# A nanobody against a bacterial RidA family protein

A tyrosine on a helix of this bacterial RidA family protein offers an aromatic ring in a largely polar neighborhood, with a glutamate beside it and acidic loops nearby. The binder is a 125-residue nanobody. Structures and binding outcomes alike come from computer prediction, not from the bench.

Target sequence: MPASPFPHIYNTDQAPKAIGPYSQAAAAGDLLFISGQLPIDPQTGEFASGGIEERSRQCLNNVTAIAQAAETDLSRAVKVNIYLTDMGNFERVNRVYAEYFAGEPPARLAIQVAGLPKNADIEIEAVISL

Starting nanobody: EVQLVESGGGLVEAGGSLRLSCVASGLAFFLVSMAWFRQVPGQEREFVSHIRWNPDDTYYADSVKGRFTISRDNAKNAMYLQMNELKPDDTAVYYCAAGYAVRRDPGSPSRYAFWGQGTQVTVSS

Structure prediction before any mutation:
Amino acid sequence: MPASPFPHIYNTDQAPKAIGPYSQAAAAGDLLFISGQLPIDPQTGEFASGGIEERSRQCLNNVTAIAQAAETDLSRAVKVNIYLTDMGNFERVNRVYAEYFAGEPPARLAIQVAGLPKNADIEIEAVISL
Amino acid sequence: EVQLVESGGGLVEAGGSLRLSCVASGLAFFLVSMAWFRQVPGQEREFVSHIRWNPDDTYYADSVKGRFTISRDNAKNAMYLQMNELKPDDTAVYYCAAGYAVRRDPGSPSRYAFWGQGTQVTVSS
């Protein structure tokens, strides 16, 4: 049998559309790689209003929506990376994060970066088992 | 603030019916899976029924299968449990639960981050 065409690409209107040379998610084997999610509301195209808590929820909602398009969810997450422009927000972000990862949480990275696209203050990416 | 508010509990004779409702606020309802659990004093919470964000994807505990029907209305941010052919053994406090990370073990209370305060269902002989 010839090798399968790959990577397998996933899309959903329930997360921000790709606006550049990337896919919302791609899978190889049993792993789904979800592109970094900015805190953009897919219905309005704008950042979620409010504080870092609301933007954290929006990032995680976007990750969740993409996982659902691949018929999986956050209970199968393997790795989550959190990128912040201000590590002073970490505790607030962490409280929101805990609401999305009930049970046994995945491996995680959280770091401060010099900047994020569109001047966002948070971006979240995930690797999720299918 | 996330709130889940149950309603529709009460006293009913065996063989009767009740319809429970759970209205959610403060979360992205279309993204969560929802469940009903029940608890008798002195016992652990027991799984009753689960519905995914896709409302056609439902699951029931064996003890209620065929008698209970779970449903959801995303436009109203609501989940329902239609309970028919009620038995005295169905007497419990019924809890609404929601979670984003449920697929791996939807019958486990630990998968659900959000819980209502419960509504009492009492089935008399």
């Amino acid at each position: 049998m010839p090798a399968s065409p790959f990577p397998h690409i996933y899309n959903t209107d329930q997360a921000p559309k790709a606006i550049g040379p990337y896919s919302q998610a791609a899978a190889a084997g049993d792993l789904l790689f979800i592109s970094g999610q900015l805190p953009i509301d897919p219905q309005t195209g704008e950042f979620a209003s409010g504080g870092i808590e609301e933007r954290s929820r929006q990032c995680l909602n976007n990750v969740t929506a993409i996982a659902q398009a691949a018929e999986t969810d956050l209970s199968r997450a393997v790795k989550v990376n959190i990128y912040l422009t201000d590590m002073g927000n970490f505790e607030r972000v962490n409280r929101v994060y805990a609401e999305y990862f009930a049970g046994e949480p995945p491996a995680r990275l959280a770091i401060q970066v010099a900047g994020l696209p569109k001047n966002a203050d948070i971006e979240i990416e995930a690797v999720i088992s299918l | 603030e996330v709130q889940l508010v149950e309603s529709g509990g009460g006293l009913v004779e065996a063989g009767g019916s009740l319809r429970l409702s759970c209205v959610a606020s403060g979360l992205a309802f279309f993204l969560v899976s929802m469940a009903w659990f029940r608890q008798v004093p002195g016992q652990e919470r027991e799984f009753v029924s689960h519905i995914r964000w896709n409302p056609d994807d439902t699951y029931y505990a064996d003890s209620v299968k065929g008698r209970f029907t779970i449903s959801r209305d995303n436009a109203k941010n609501a989940m329902y449990l239609q309970m028919n052919e009620l038995k005295p053994d169905d007497t419990a406090v019924y809890y609404c639960a929601a979670g984003y990370a449920v697929r791996r073990d939807p019958g486990s209370p630990s998968r659900y981050a959000f819980w209502g305060q419960g509504t009492q269902v009492t089935v008399s002989s």

Numbering is sequential along each chain and follows no antibody scheme. At the start, the binder's CDR1 lays Leu31 against target Asn61, Thr64 and Ala65, while CDR2 rests Trp53 on target Gln68. CDR3 covers the target loops around Ser75 and Glu104, and its Tyr100 meets the helical tyrosine, which happens to be target Tyr100.

In each step, a script makes one or more changes to the parent sequence, meaning the best binder so far.

## CDR3 along the target's Asp73 loop

Step 1 alters the binder by Val102Tyr, and its predicted grip on the target is greatly loosened. The valine's backbone hydrogen-bonds to target Asp73, whereas the tyrosine only grazes target Ser75. Binder Ala101 also loses its packing against target Leu74 and Ser75, which suggests that the larger side chain displaces this stretch of CDR3.

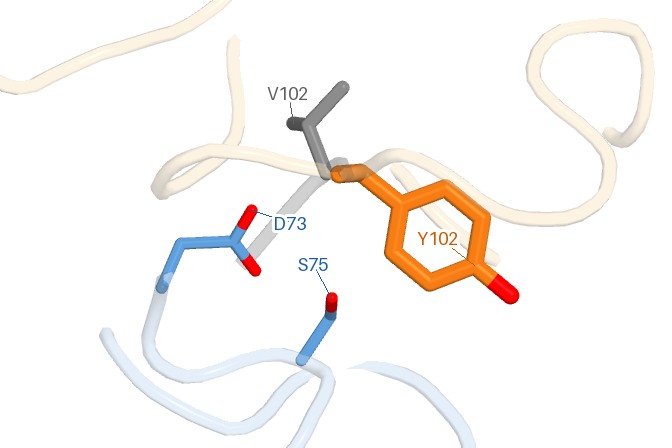
Val102Tyr beside target Asp73 and Ser75, with the old side chain in gray, the new one in orange and target residues in blue. Throughout, dashed lines are the polar contacts of just the one model drawn; the text goes by what most predictions agree on, which may be fewer bonds.

After Tyr100Trp, Val102Arg and Tyr112Phe in step 2, the binder is predicted to hold on more loosely than the parent sequence does. The tryptophan keeps target Tyr100 and adds target Thr64, Asp73, Leu74 and Ser75. The arginine trades the backbone bond to target Asp73 for a salt bridge with target Glu104, and binder position 112 stays peripheral. Despite the new contacts, binder Ala101 again loses its packing, so bulk at position 102 may be the shared problem.

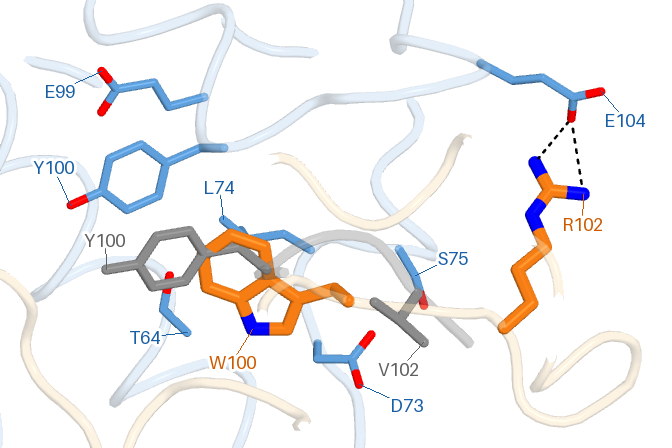
Tyr100Trp and Val102Arg near target Asp73, Tyr100 and Glu104, with the old binder laid onto the new pose.

In step 3, the binder with Tyr100Asn, Ala101Ser and Phe114Leu is expected to bind far less avidly than the parent sequence. The original residues lie against target Tyr100, the Leu74 and Ser75 pair, and Glu99, respectively. The variant cannot be placed reliably, so its contacts are unknown. Removing two aromatic rings plausibly gives up too much packing surface.

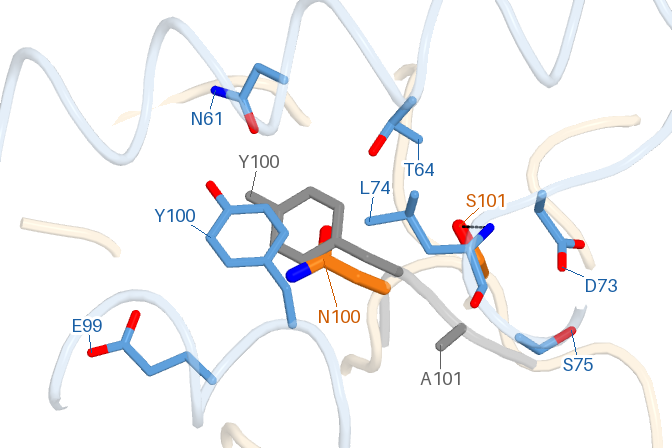
Ala101Ser and Tyr100Asn, with target residues including Leu74, Ser75 and Tyr100.

Step 4 combines Phe30Asn, Tyr100Gly and Ala101Asp, and the variant's affinity is estimated to be far lower than that of the parent sequence. No dependable bound arrangement emerges. The changes remove the rings that touch target Gln14 and Tyr100, and put a charge where alanine meets target Leu74. Any of these could be costly.

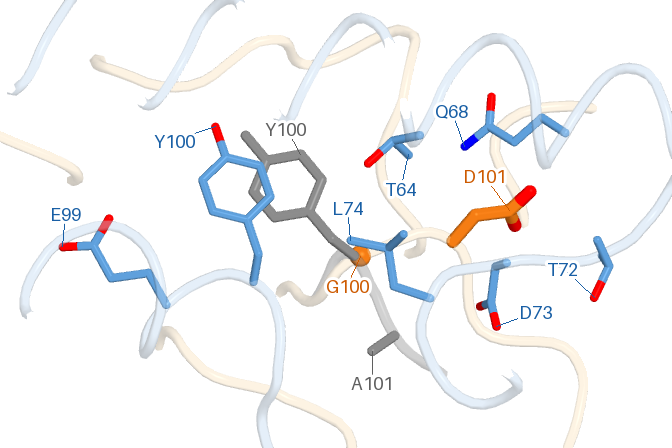
Ala101Asp and Tyr100Gly near target Asp73, Leu74 and Tyr100, with the variant laid onto the earlier design's pose.

## CDR1 and the flanks of CDR3

Step 5 introduces Ser33His and Arg111Glu, and the binder's modelled grip tightens. The serine has no steady partner, but the longer histidine reaches target Asp73. The glutamate only brushes target Ala102 and Gly103, giving up the arginine's hydrogen bond to the Ala102 backbone, and binder Ser110 loses its backbone bond to target Gly103. The histidine's packing may outweigh these losses, although the two changes are not tested separately. Both are carried forward.

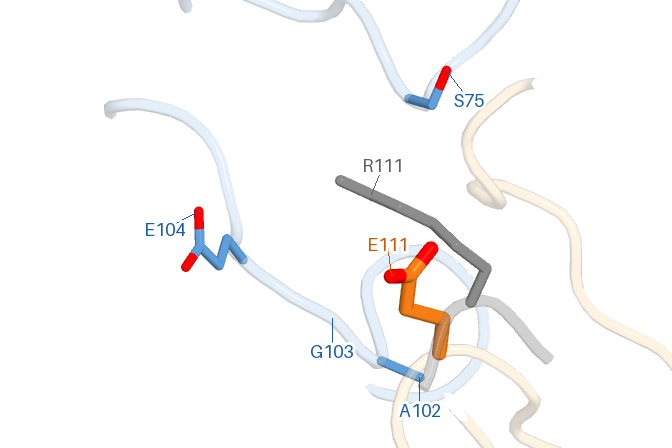
Arg111Glu with target Ser75, Ala102, Gly103 and Glu104.

After Ser110Gly in step 6, the binder is predicted to hold on about as tightly as the parent sequence, which stays in place. Serine and glycine both skim target Ala102 and Gly103, so the hydroxyl appears to contribute little.

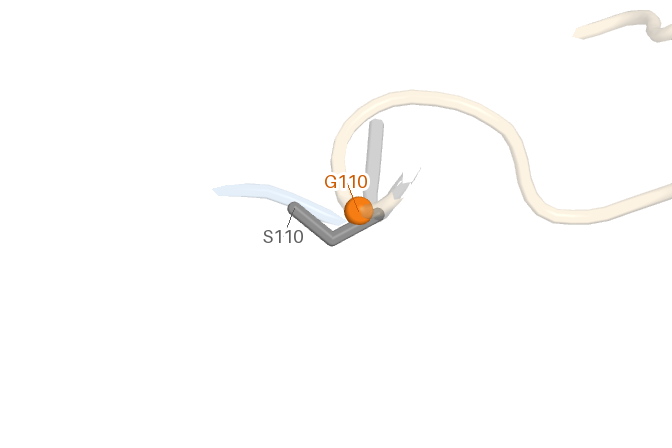
Ser110Gly, with no target residue close enough to be drawn.

With Ser110Asn in step 7, the binder is expected to bind about as avidly as the parent sequence. The amide could form hydrogen bonds, yet it makes only the same faint contact with target Ala102 and Gly103. The change is not kept.

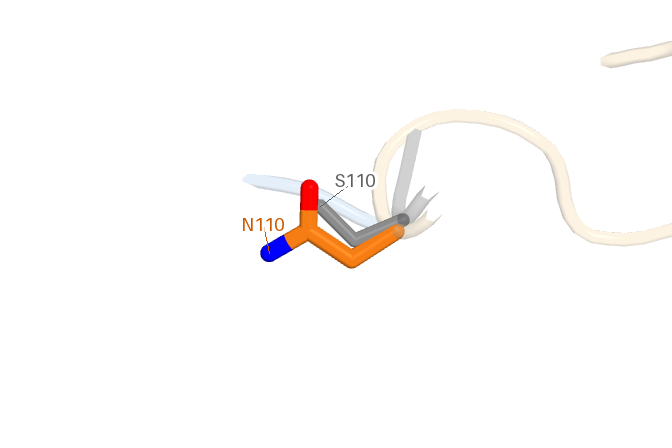
Ser110Asn, with no target residue within drawing distance.

In step 8, the Tyr100Trp variant's affinity is estimated to be close to that of the parent sequence. The indole preserves the contact with target Tyr100 and extends to target Glu99, without evident benefit, so tyrosine stays. Tolerance of tryptophan on its own adds to the suspicion that Val102Arg causes the decline in step 2.

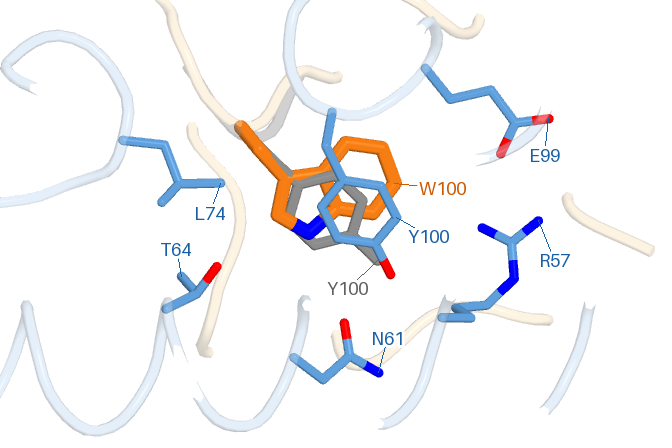
Tyr100Trp among target residues including Thr64, Leu74, Glu99 and Tyr100.

## The surfaces around target Gln68, Leu74 and Glu99

Step 9 alters the binder by Trp53Gln, and its computed grip loosens sharply. In the parent sequence, the tryptophan spans target Gln68 and Glu71. Glutamine keeps the former and gains packing and a hydrogen bond with target Asp73, but binder Leu31 loses its backbone bond to target Gln68. A new polar contact seems a poor substitute for the broad indole, which may also steady CDR1.

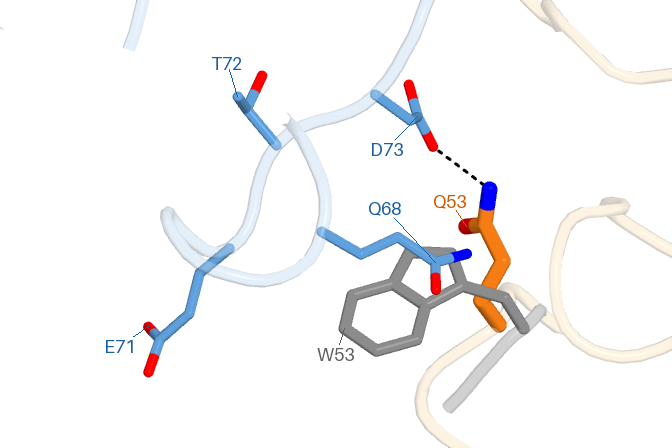
Trp53Gln with target Gln68, Glu71, Thr72 and Asp73.

After His33Asn and Ala101Trp in step 10, the binder is predicted to hold on far more loosely than the parent sequence does. Asparagine loses the histidine's contact with target Asp73. Tryptophan retains the alanine's partners, target Leu74 and Ser75, and adds target Ala102 and Gly103. The cost could come from the missing histidine, from crowding where a methyl group suffices, or from both.

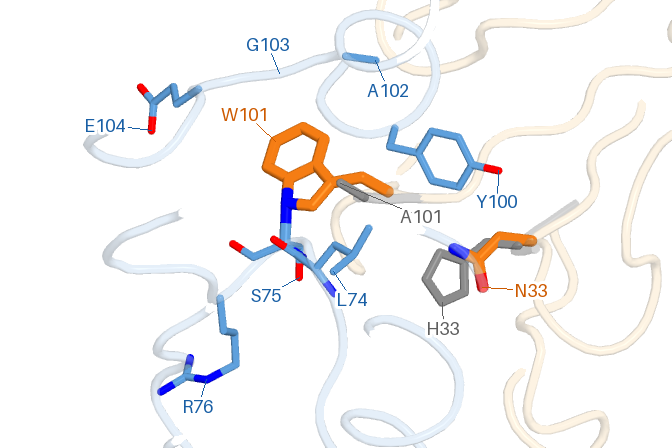
Ala101Trp and His33Asn, with target residues including Leu74, Ser75, Ala102 and Gly103.

In step 11, the binder with Phe114Tyr is expected to match the parent sequence closely in binding strength. Either ring rests on target Glu99, and the added hydroxyl also hydrogen-bonds to it. That bond may merely repay the cost of displacing water from both partners. Phenylalanine stays.

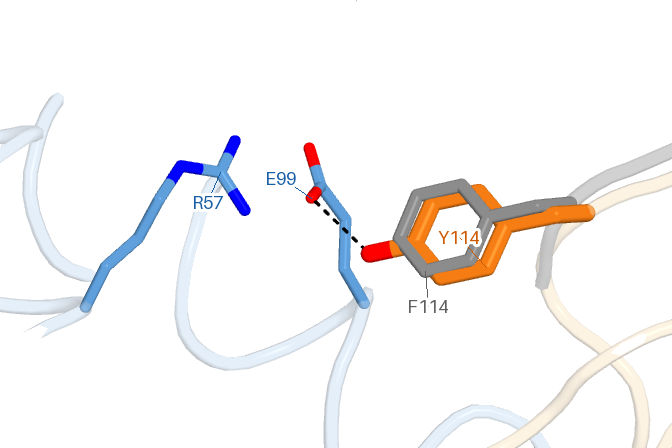
Phe114Tyr with target Arg57 and Glu99.

Step 12 brings Trp53Phe, Arg103Ser and Ala113Gln, and the estimated affinity falls far below that of the parent sequence. Phenylalanine covers target Gln68 but no longer reaches target Glu71. Binder position 103 grazes target Ser75 both before and after, and position 113 remains against target Glu99. The smaller ring is the most visible suspect, though the other changes may contribute.

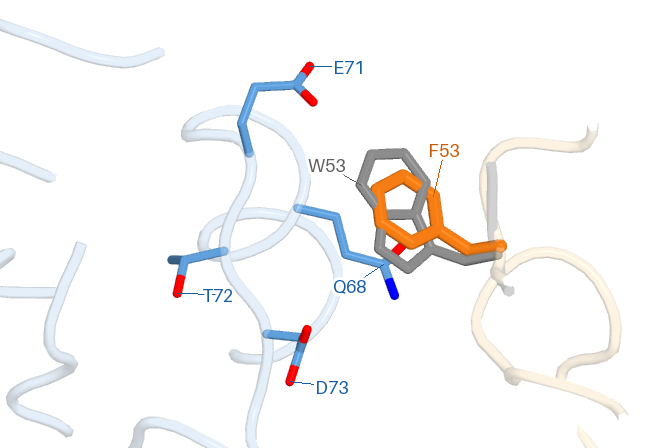
Trp53Phe beside target Gln68, Glu71, Thr72 and Asp73.

Step 13 changes the binder by Trp53Glu, and its predicted grip becomes much looser. Target Gln68 remains in contact, target Glu71 drops out, and binder His33 comes away from target Asp73. Repulsion from these two acidic residues may add to the damage, but the feature common to all three replacements is the loss of the indole's reach to target Glu71.

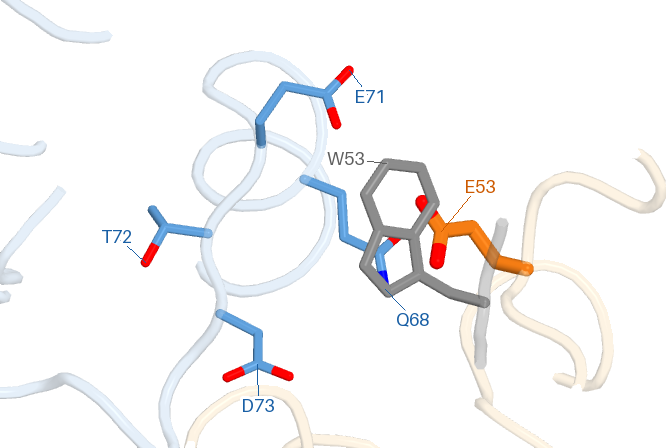
Trp53Glu alongside target Gln68, Glu71, Thr72 and Asp73.

## CDR1 and CDR3 at the target's helices

After Ala28Ile in step 14, the binder is predicted to hold on more tightly than the parent sequence does. Alanine scarcely reaches target Asn61, while isoleucine packs against it. The larger, branched side chain probably fills a gap beside the helix, since even a polar residue offers surface for close packing. This single change is carried forward.

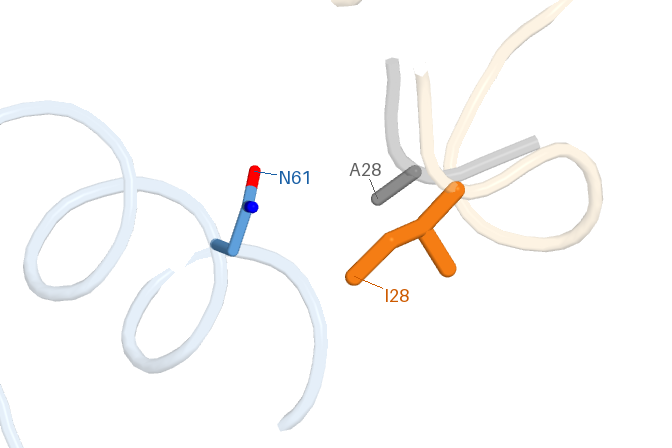
Ala28Ile with target Asn61.

In step 15, the binder with Tyr100Ile and Tyr112Arg is expected to bind far less avidly than the parent sequence. The first tyrosine lies against target Tyr100, and the second only skims target Ala102. The variant's placement is too uncertain to show new contacts. Isoleucine may be a poor stand-in for a flat ring, or the arginine may disturb the shape of CDR3.

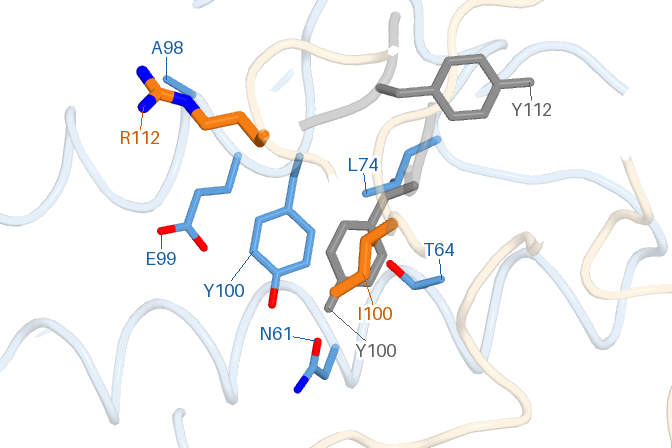
Tyr100Ile and Tyr112Arg, with target residues including Leu74, Glu99 and Tyr100.

Step 16 combines Phe30Ser, Gly99Ala and Tyr100Phe, and the variant's affinity is estimated to be higher than that of the parent sequence. Binder position 30 exchanges its contact with target Gln14 for a backbone hydrogen bond to target Gln68. The alanine, like the glycine, has no steady target partner, and the new phenylalanine keeps a ring against target Tyr100.

Elsewhere, binder His33 gains hydrogen bonds to target Asp73 and Ser75, and binder Trp53 also bonds to that aspartate. Binder Ala101 loses its contact with target Ser75, and binder Arg103 loses a salt bridge to target Glu104. The pattern suggests a resettling of the interface that cannot be credited to any one change. All three are carried forward.

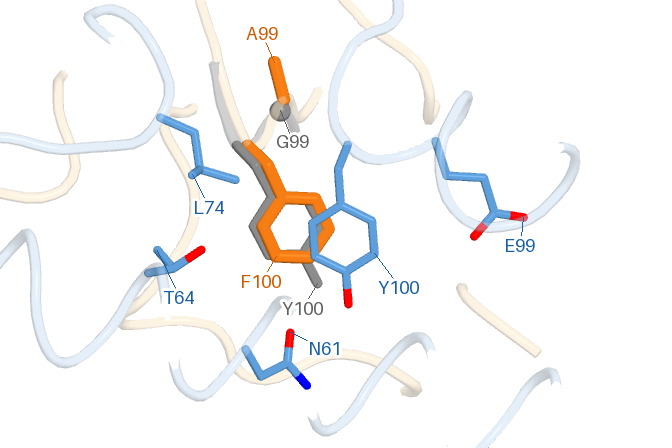
Tyr100Phe and Gly99Ala with target Asn61, Thr64, Leu74, Glu99 and Tyr100.

## CDR3 along the target's Glu104 loop

Step 17 alters the binder by Ser110Gln, and its modelled grip stays much as it was. Glutamine, like serine, makes only glancing contact with target Ala102 and Gly103, and it is not kept. Together with glycine and asparagine, it suggests that this side chain lies too far out to matter much.

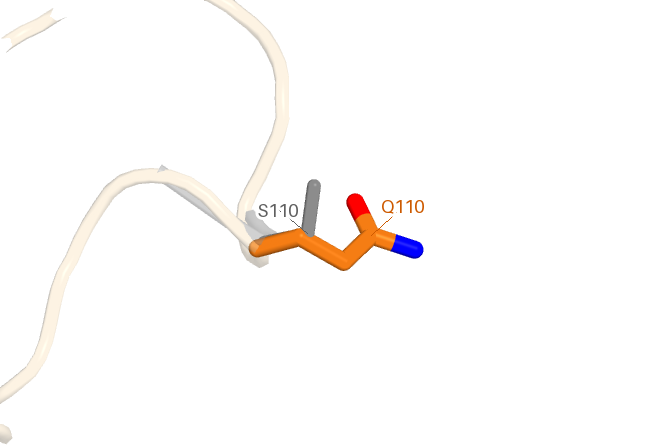
Ser110Gln, with no target residue near enough to appear.

After Phe100Leu, Arg103Lys and Arg104Gln in step 18, the binder is predicted to hold on far more loosely than the parent sequence does. Leucine still touches target Tyr100. Binder Arg103 hydrogen-bonds to the backbones of target Leu74, Ser75, Ala77 and Glu104, but lysine, lacking the forked guanidinium group, retains only the bond to Ala77 and loses contact with target Pro106. Glutamine stays against target Glu104 without the arginine's salt bridge. Binder Ser30 and Ala101 also lose their contacts with target Gln68 and Phe101, respectively. The thinner polar network is a likely cause, though the missing ring may matter too.

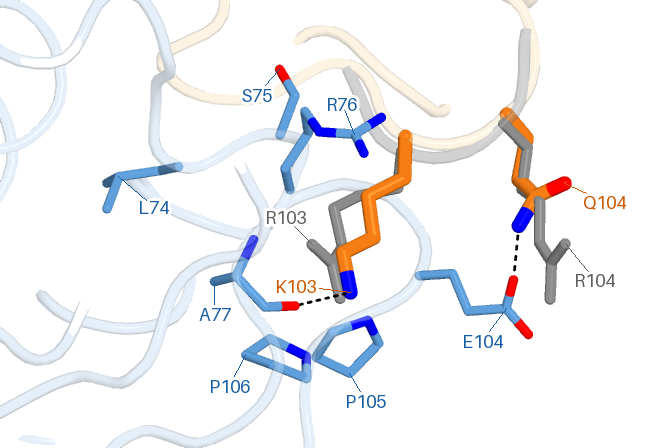
Arg103Lys and Arg104Gln, with target residues including Leu74, Ser75, Ala77, Glu104 and Pro106.

## The interface as a whole

The best design is that of step 16, which is predicted to bind far more strongly than the starting nanobody. It carries Ala28Ile, Phe30Ser, Ser33His, Gly99Ala, Tyr100Phe and Arg111Glu.

Final sequence: EVQLVESGGGLVEAGGSLRLSCVASGLIFSLVHMAWFRQVPGQEREFVSHIRWNPDDTYYADSVKGRFTISRDNAKNAMYLQMNELKPDDTAVYYCAAAFAVRRDPGSPSEYAFWGQGTQVTVSS

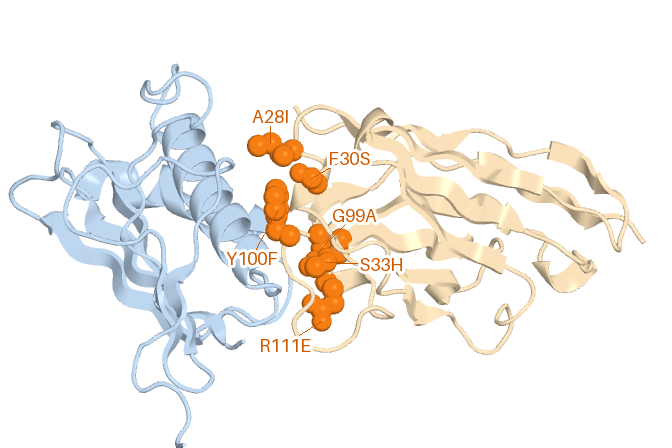
The whole final complex, with the target in pale blue, the binder in pale orange and the side chains that differ from the start as orange spheres.

The final interface is modelled with confidence. Against the target's helices, the predictions favor nonpolar packing: binder Ile28 and Leu31 around target Asn61, binder Ala113 and Phe114 on target Glu99, and an aromatic residue at binder position 100 against target Tyr100. Phenylalanine, tyrosine and tryptophan all appear acceptable there. Every variant without that ring fares much worse, though each carries other changes too.

Along the target's loops, the predictions favor hydrogen-bond donors and well-placed positive charge. Binder His33 and Trp53 hydrogen-bond to target Asp73, and binder Arg52 forms a salt bridge with it, while the tryptophan also spans target Gln68 and Glu71. In CDR3, the small Ala101 and Val102 sit close to target Leu74 and Ser75, binder Arg103 engages the target backbone, and binder Arg104 pairs with target Glu104. Binder position 110 accepts every replacement tried.

The predictions argue most directly against replacing binder Trp53 or enlarging binder Val102. With less certainty, because the changes come in combination, they also argue against a nonaromatic residue at binder position 100, a bulky or polar one at 101, and the loss of binder His33, Arg103 or Arg104.